# Pairing a minibinder with the strand edge of a DUF4279 protein

An exposed β-strand poses a particular chemical problem: its backbone offers hydrogen bonds to almost any strand, so a selective partner must also suit the side chains around it. In this target, a DUF4279 domain-containing protein from unclassified Elusimicrobiota, the strand mixes acidic and hydrophobic residues and lies among nonpolar loops and arginine-bearing helices.

Target sequence: MLGRENITVRLKITSSTLTAADIEARLGMKPDESWKLGDKTGVFGAIEKAHCYALVSTPMPTASLDEHVQSILRRAAPVAAKIGEFAAQAKIQMICTIQRKTLPPISLGRDDVRWLGVMGAQLDVEVTLMPDPAREALRGGGAAGDPAKKPPTTGF

Starting 68-residue minibinder: MSEEEFRFRIRYEATASGTVRYTVEEKNAEDKGLLIRKQKIEFPADGDPDEFLAALNDADRFLAERVR

This is the structural model for those sequences.
């Protein structure tokens, strides 16, 4: 369901054996989102296949990818080694969901990369490009614009 | 507009051999001969972040060329 331009970054820890409560107790940090294996996901009784503990980026949807990633890493860095200890029992993912009319830069800082390594995290970037009629009109425009489209001279 | 969503995915994961695997996938619901493309680049997971960043920049450039 796509309605608005957005960037959201999540750090997800998913496991068939560790609950979000188990992870919270170990990290001393509450999740922003969580669910349990077996929770319903929708109308047709689809269920979650794993427990999930997640941190969600807090910047505005219009902020850059870098700002969203930084918001997560500032919270996760102090416990990054503890997160990495879960790697045998859990999948650790930084998931960047990008929904924009134009492709934003996809980049990370050097320290961000080091923190992903410490946590044993995958990086997942999903990009959805929304239609942009204004860009399509400009791309199709000719070289020279209309030479003289005068404003209306009536109505003063 | 009711045009179908165009979607790319970049994924980095550590391998058991201590390298990092990077893949780029392209998904288009119309799929008119467009490839779901996977590329594999191996580099040490505990190595120089600049190698990871170079791979990320290549993926970024690839996506930019595809959406022009």
């Amino acid at each position: 369901m796509l309605g608005r331009e957005n960037i959201t970054v999540r750090l997800k820890i998913t496991s068939s054996t560790l609950t979000a409560a188990d992870i919270e107790a170990r990290l001393g940090m509450k999740p922003d989102e969580s669910w349990k294996l077996g929770d319903k996901t929708g109308v047709f009784g689809a269920i979650e296949k794993a427990h999930c503990y997640a941190l969600v980026s807090t910047p505005m949807p219009t902020a850059s990818l870098d700002e969203h990633v930084q918001s997560i890493l500032r919270r996760a860095a102090p416990v990054a080694a503890k997160i990495g200890e879960f790697a045998a029992q859990a999948k650790i993912q930084m998931i960047c969901t990008i929904q924009r009319k134009t492709l934003p830069p996809i980049s990370l800082g050097r320290d961000d990369v080091r923190w992903l390594g410490v946590m044993g995290a995958q990086l997942d970037v999903e990009v959805t490009l929304m239609p942009d009629p204004a860009r399509e009109a400009l791309r199709g425009g000719g070289a020279a614009g209309d030479p003289a489209k005068k404003p209306p001279t009536t109505g003063f | 507009m009711s045009e179908e969503e165009f979607r790319f995915r970049i994924r980095y994961e550590a391998t058991a051999s201590g390298t990092v695997r990077y893949t780029v996938e392209e998904k288009n619901a119309e799929d008119k001969g467009l490839l779901i493309r996977k590329q594999k680049i191996e580099f040490p997971a505990d190595g120089d972040p600049d190698e990871f960043l170079a791979a990320l920049n290549d993926a970024d450039r690839f996506l930019a060329e595809r959406v022009r």

The binder's first strand pairs with target residues L123 to L129, while its helix lies across the target's I106, L108, R110 and V113. All structures and shifts in binding described here are computed, not measured. Each design is made from, and compared with, the best one so far, called the parent. Changes always refer to binder residues.

## 1. L35W

Q: Does L35W reduce the binder's predicted affinity for the target?

A: No, predicted affinity rises greatly. L35, on the third strand, has no steady target contact, and tryptophan only grazes the target's E126. Elsewhere, binder E4 gains a backbone hydrogen bond to target R135 and binder E5 settles against target P131, while binder R9 loses its salt bridges. The benefit may therefore be indirect. This design becomes the parent.

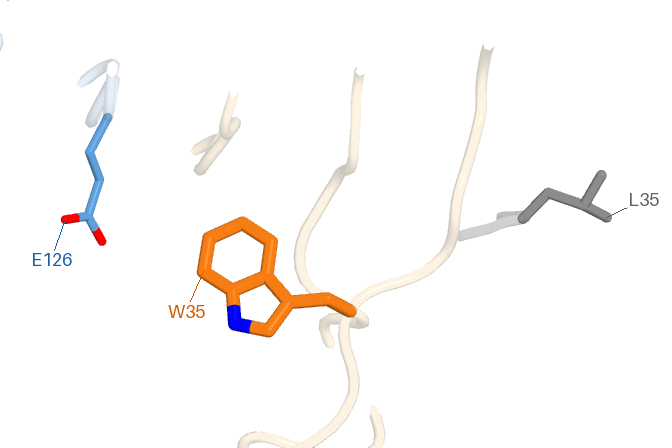
L35W near target E126, with the old binder laid onto the new pose, the old side chain gray, the new one orange and target residues blue. Each close-up shows one of several predicted models, with close polar atoms joined by dashes; the discussion ignores those that don't recur across predictions.

## 2. Y12D+A64D

Q: What happens to binding when the binder carries Y12D+A64D?

A: Binding is predicted to deteriorate sharply. In the parent, Y12 pairs its backbone with target L123 and rests against that residue, while helix residue A64 brushes target L103. The new design has no reliable bound structure. Carboxylates beside these leucines are plausibly costly, though neither change is isolated. The parent stays.

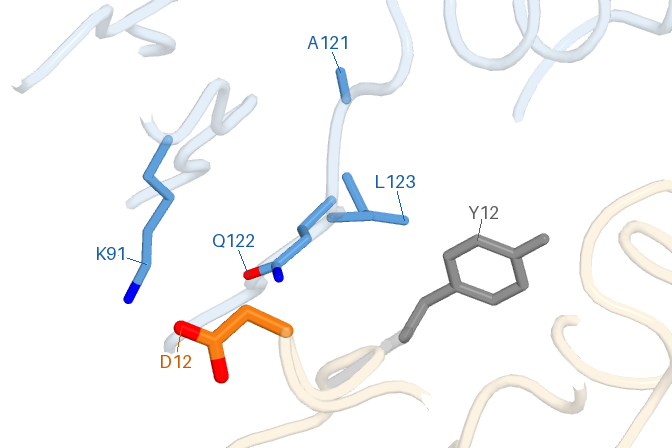
Y12D, laid onto the earlier design's pose, with target K91, A121, Q122 and L123.

## 3. R11M+D60F

Q: Would R11M+D60F make the binder better?

A: Probably not; its predicted binding is far worse. The parent's strand residue R11 forms a salt bridge with target D124, and helix residue D60 hydrogen-bonds to the backbone of target I106. Neither nonpolar replacement can make those bonds, which may be why the design cannot be placed confidently on the target. Both changes are dropped.

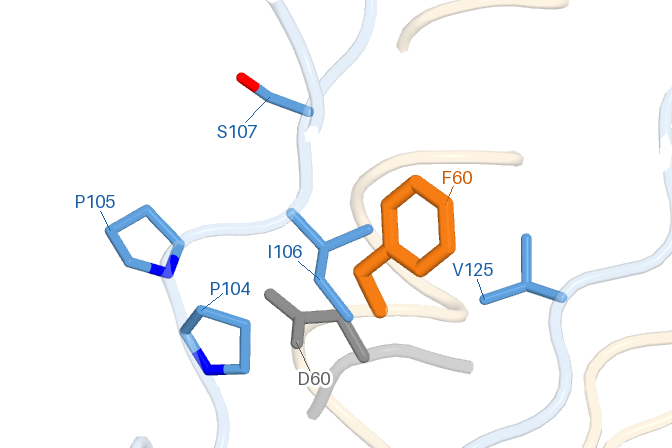
D60F with target P104, P105, I106, S107 and V125.

## 4. F6R+R68A

Q: Does F6R+R68A lower the computed affinity?

A: No, computed affinity seems steady. Strand position 6 keeps its backbone pairing with target L129 but no longer packs against it, and the binder's last residue loses a faint touch on target R139. Binder E4 lets go of target R135 and R139, while binder E3 gains a salt bridge with target R135, so losses and gains may cancel. The parent is retained.

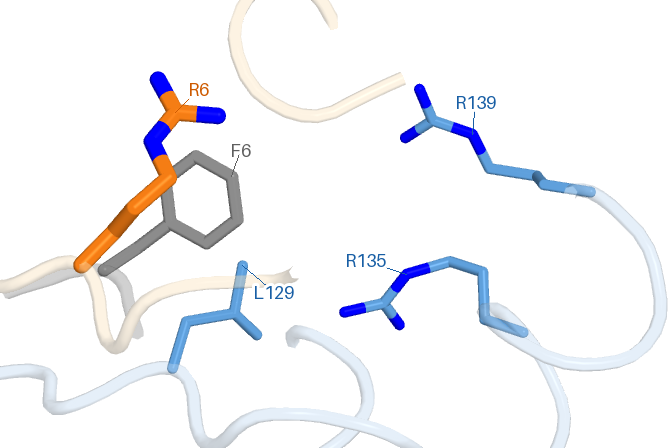
F6R with target L129, R135 and R139.

## 5. K32L

Q: How does binding respond to K32L?

A: Modelled binding deteriorates. Neither lysine nor leucine at this loop position makes steady contact with the target, so the contacts do not explain the result. The change is discarded.

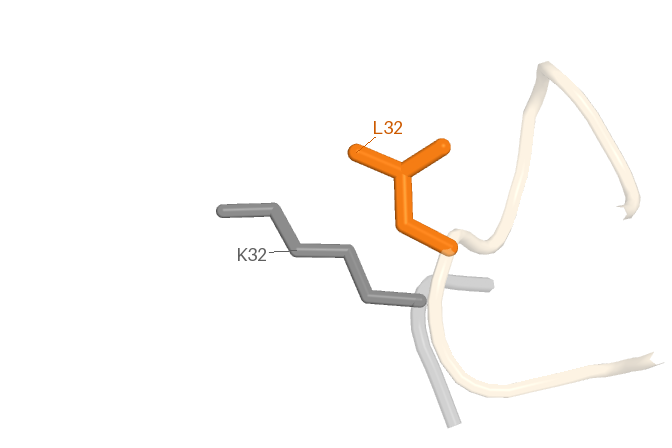
K32L, with no target residue close enough to be drawn.

## 6. R7H+D60L

Q: Would R7H+D60L improve the binder?

A: Probably not; the prediction is far worse, with no dependable binding arrangement. The parent's strand residue R7 lies against target T128, and its D60 bonds to the backbone of target I106. Leucine is close to aspartate in size but cannot accept that hydrogen bond. Together with design 3, this casts suspicion on losing D60, although both designs carry a second change. The parent stands.

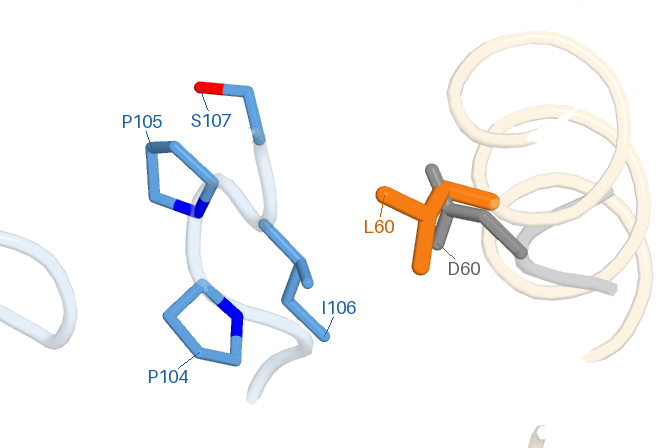
D60L with target P104, P105, I106 and S107.

## 7. Y12M+F52Q

Q: Does Y12M+F52Q weaken predicted binding?

A: No, predicted affinity increases. Methionine preserves position 12's backbone pairing with target L123, though the tyrosine's packing there is lost. On the helix, F52 touches target L108, V113 and L123, whereas glutamine reaches only V113, and binder L56 now meets target L123. Flexible side chains may fit this patch more easily than bulky rings, but neither change can be credited alone. Both are carried forward.

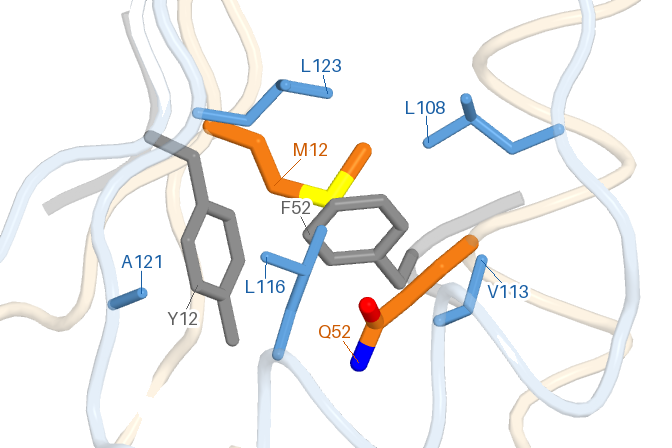
Y12M+F52Q with target L108, V113, L116, A121 and L123.

## 8. D60Y

Q: What becomes of binding with D60Y?

A: It is expected to deteriorate greatly. Tyrosine spreads across target L103, P104, P105 and I106 but gives up the hydrogen bond to the I106 backbone. Binder F8 also loses its packing against target V127. This lone change supports the inference from designs 3 and 6: the loop seems to need a small hydrogen-bond acceptor, and extra nonpolar contact is no substitute. D60 stays.

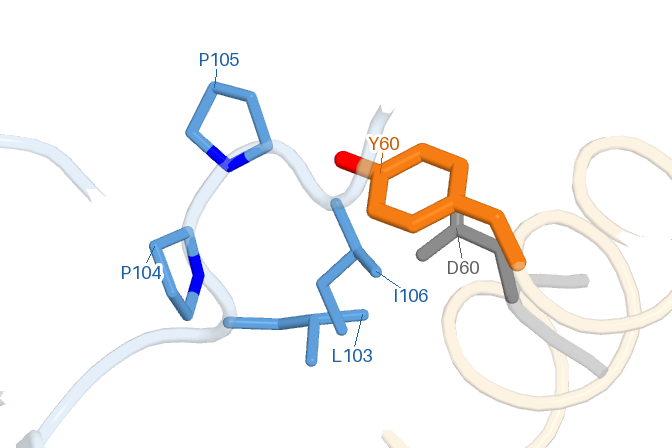
D60Y with target L103, P104, P105 and I106.

## 9. R7I+A14R

Q: Would R7I+A14R give a better binder?

A: Probably, yes; predicted binding improves. A14, on the first strand, has no steady contact, but arginine lies along target G120 and A121 and hydrogen-bonds to the backbones of L116 and A121. Carbonyls exposed near a helix end are natural partners for arginine. Isoleucine at position 7 trades packing against target T128 for light contact with E126 to T128. The contacts point toward A14R, but its effect is not isolated. This design becomes the parent.

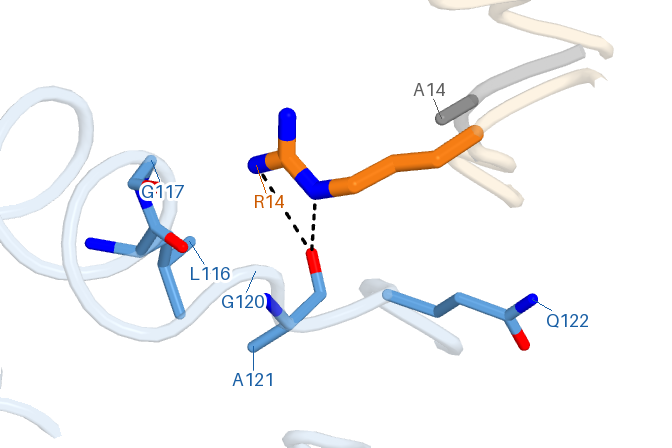
A14R with target L116, G117, G120, A121 and Q122.

## 10. E3N+R9I

Q: Does E3N+R9I reduce the modelled affinity?

A: Yes, modelled affinity decreases. Loop residue E3 rests on target P131, a contact that asparagine loses. Isoleucine at strand position 9 packs against target E126, which arginine only skims, but removes a positive charge near the acidic D124 and E126. Either loss could matter, and neither change is kept.

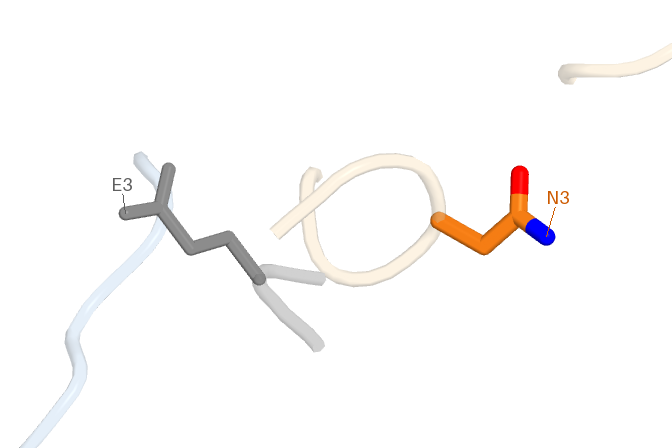
E3N, with the old binder laid onto the new pose and no target residue near enough to draw.

## 11. E4Q+E5P

Q: What happens to binding with E4Q+E5P?

A: Predicted binding weakens. The parent's E4 ties the N-terminal loop to a target helix through backbone hydrogen bonds with R135 and E136 and a salt bridge with R139. Neutral glutamine keeps none of these. Proline only brushes target T128 and P131, where binder E5 packs. The loop appears to loosen, and the parent remains.

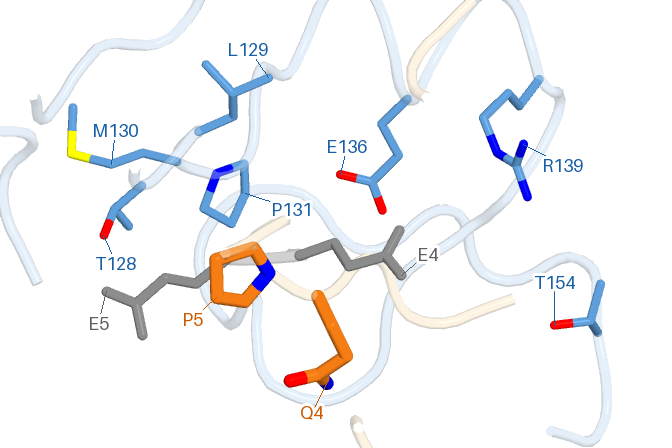
E4Q+E5P with target residues including T128, P131, E136 and R139.

## 12. D48R+V67K

Q: Would the binder benefit from D48R+V67K?

A: Probably not; it looks far worse in the prediction. Loop residue D48 forms a salt bridge with target R110, which a like-charged arginine cannot keep. Lysine at helix position 67 still meets target L129, but brings a charge to a hydrophobic contact. Binder E3 and E4 also lose contacts. Either change could be responsible, and both are dropped.

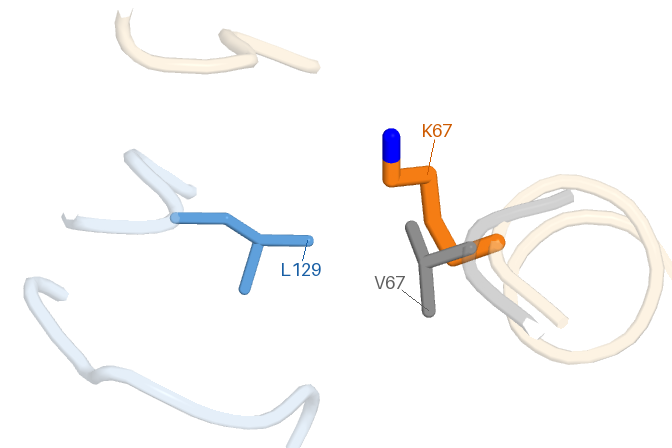
V67K beside target L129, with the old binder laid onto the new pose.

## 13. E3K+I10L

Q: Does E3K+I10L cost the binder predicted affinity?

A: Yes, predicted affinity falls. Strand position 10 keeps its backbone pairing with target V125, but leucine packs against V125 instead of I106. Lysine at position 3 still rests on target P131, with the opposite charge. Isoleucine's branching may fit better, or a positive charge may be unwelcome near the target's arginines. The parent is unchanged.

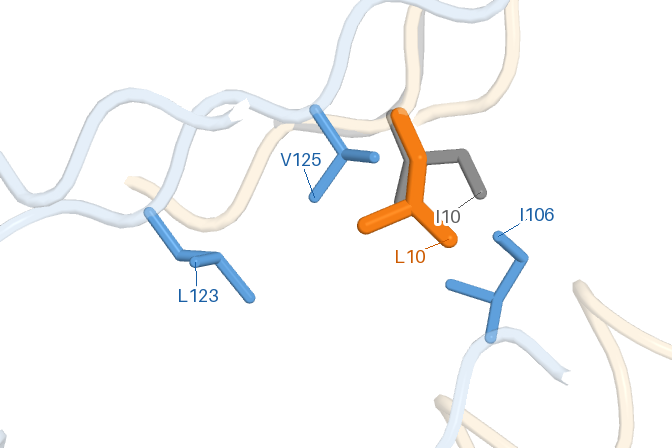
I10L with target I106, L123 and V125.

## 14. F6R

Q: How does binding fare with F6R alone?

A: Computed binding deteriorates. Backbone pairing with target L129 survives, but the ring's packing against target L129 and R135 goes, as do binder E4's backbone hydrogen bonds. Arginine probably suits this partly nonpolar, partly positive surface poorly. Design 4 tolerates it alongside R68A in an earlier parent, so the cost seems to depend on context. F6 stays.

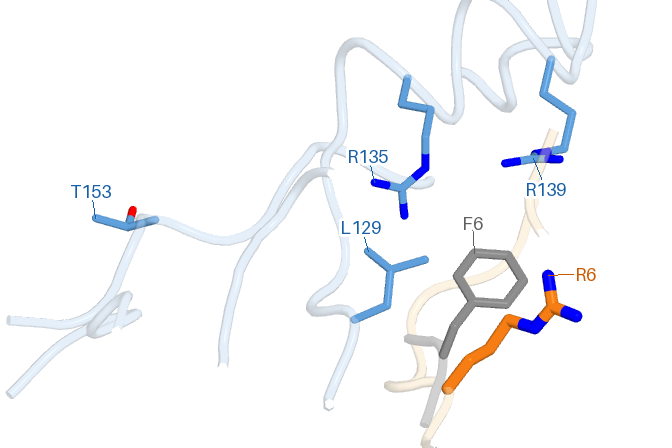
F6R with target L129, R135, R139 and T153.

## 15. M1I+R66N

Q: Would M1I+R66N make the binder better?

A: Probably not; modelled binding is far worse. Position 1 only grazes the target before and after, and helix position 66 has no steady contact in either form, so direct contacts do not explain the drop. Binder E4 loses its backbone hydrogen bonds and binder F6 its packing against target L129, suggesting an indirect disturbance. Neither change is adopted.

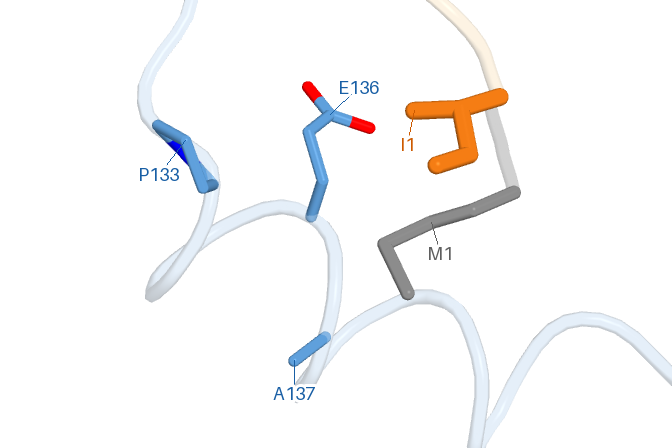
M1I with target P133, E136 and A137.

## 16. E4M+R66L

Q: Does E4M+R66L diminish the expected affinity?

A: Yes, expected affinity drops steeply. Methionine replaces E4's polar links to target R135, E136 and R139 with glancing contacts, and binder F6 and R14 lose contacts too. Position 66 again has no steady target partner. Both designs that replace R66 fare very poorly, so it may support the binder's own structure, though it is never changed alone. The parent holds.

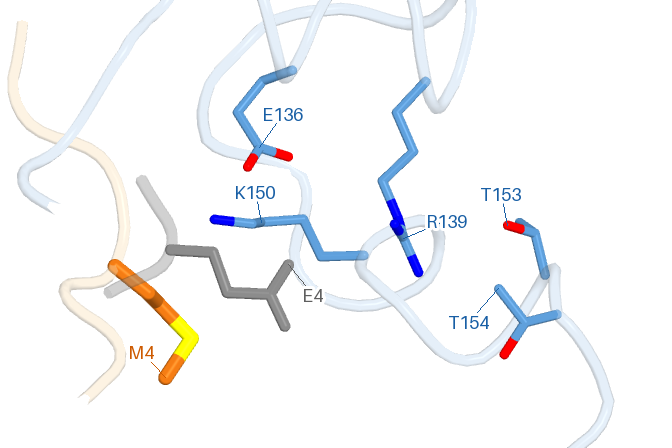
E4M with target E136, R139, K150, T153 and T154.

## 17. E5P

Q: What happens to binding when the binder carries only E5P?

A: Binding is predicted to deteriorate. Proline keeps E5's contact with target T128 but not its packing against P131, and neighbouring binder E4 loses its backbone hydrogen bonds to target R135 and E136. Proline's rigid backbone may keep the loop from taking the shape those bonds need, which also fits design 11. The change is set aside.

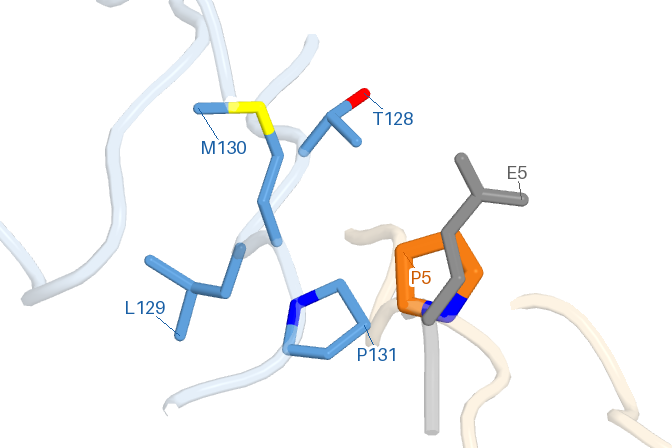
E5P with target T128, L129, M130 and P131.

## What this target wants from a binder

The best overall is design 9, which carries R7I+Y12M+A14R+L35W+F52Q and is predicted to bind far better than the start.

Final sequence: MSEEEFIFRIRMERTASGTVRYTVEEKNAEDKGLWIRKQKIEFPADGDPDEQLAALNDADRFLAERVR

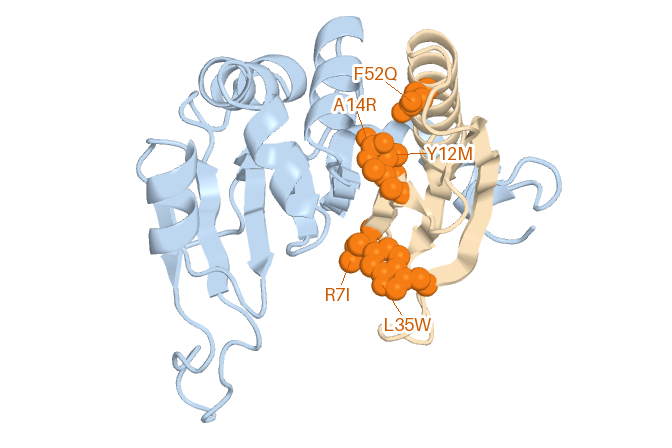
The whole final complex, with the target pale blue, the binder pale orange and side chains that differ from the start as orange spheres.

The predictions favor a strand whose positions 6, 8, 10 and 12 pair with the backbone of target L129, V127, V125 and L123. Along it they prefer phenylalanine at 6 and, on the evidence of paired changes, isoleucine at 10 and an arginine at 14 that reaches the backbone of target L116 and A121. Binder positions 12 and 52 need not be aromatic, while tryptophan at 35 is strongly favored despite little direct contact.

On the binder's helix, the clearest preference is for aspartate at 60, bonded to the backbone of target I106. The best model surrounds it with nonpolar L53, L56, L63 and V67, and sets the binder's acidic D48 and D50 against target R110. Its N-terminal loop offers glutamate at 4 to target R139.

The predictions disfavor hydrophobic or aromatic replacements for binder D60 and proline at 5. Less certainly, they argue against new charges facing target leucines and against reversing the charge at binder position 48. Even binder residues without steady target contact, such as K32 and perhaps R66, should not be assumed free to change.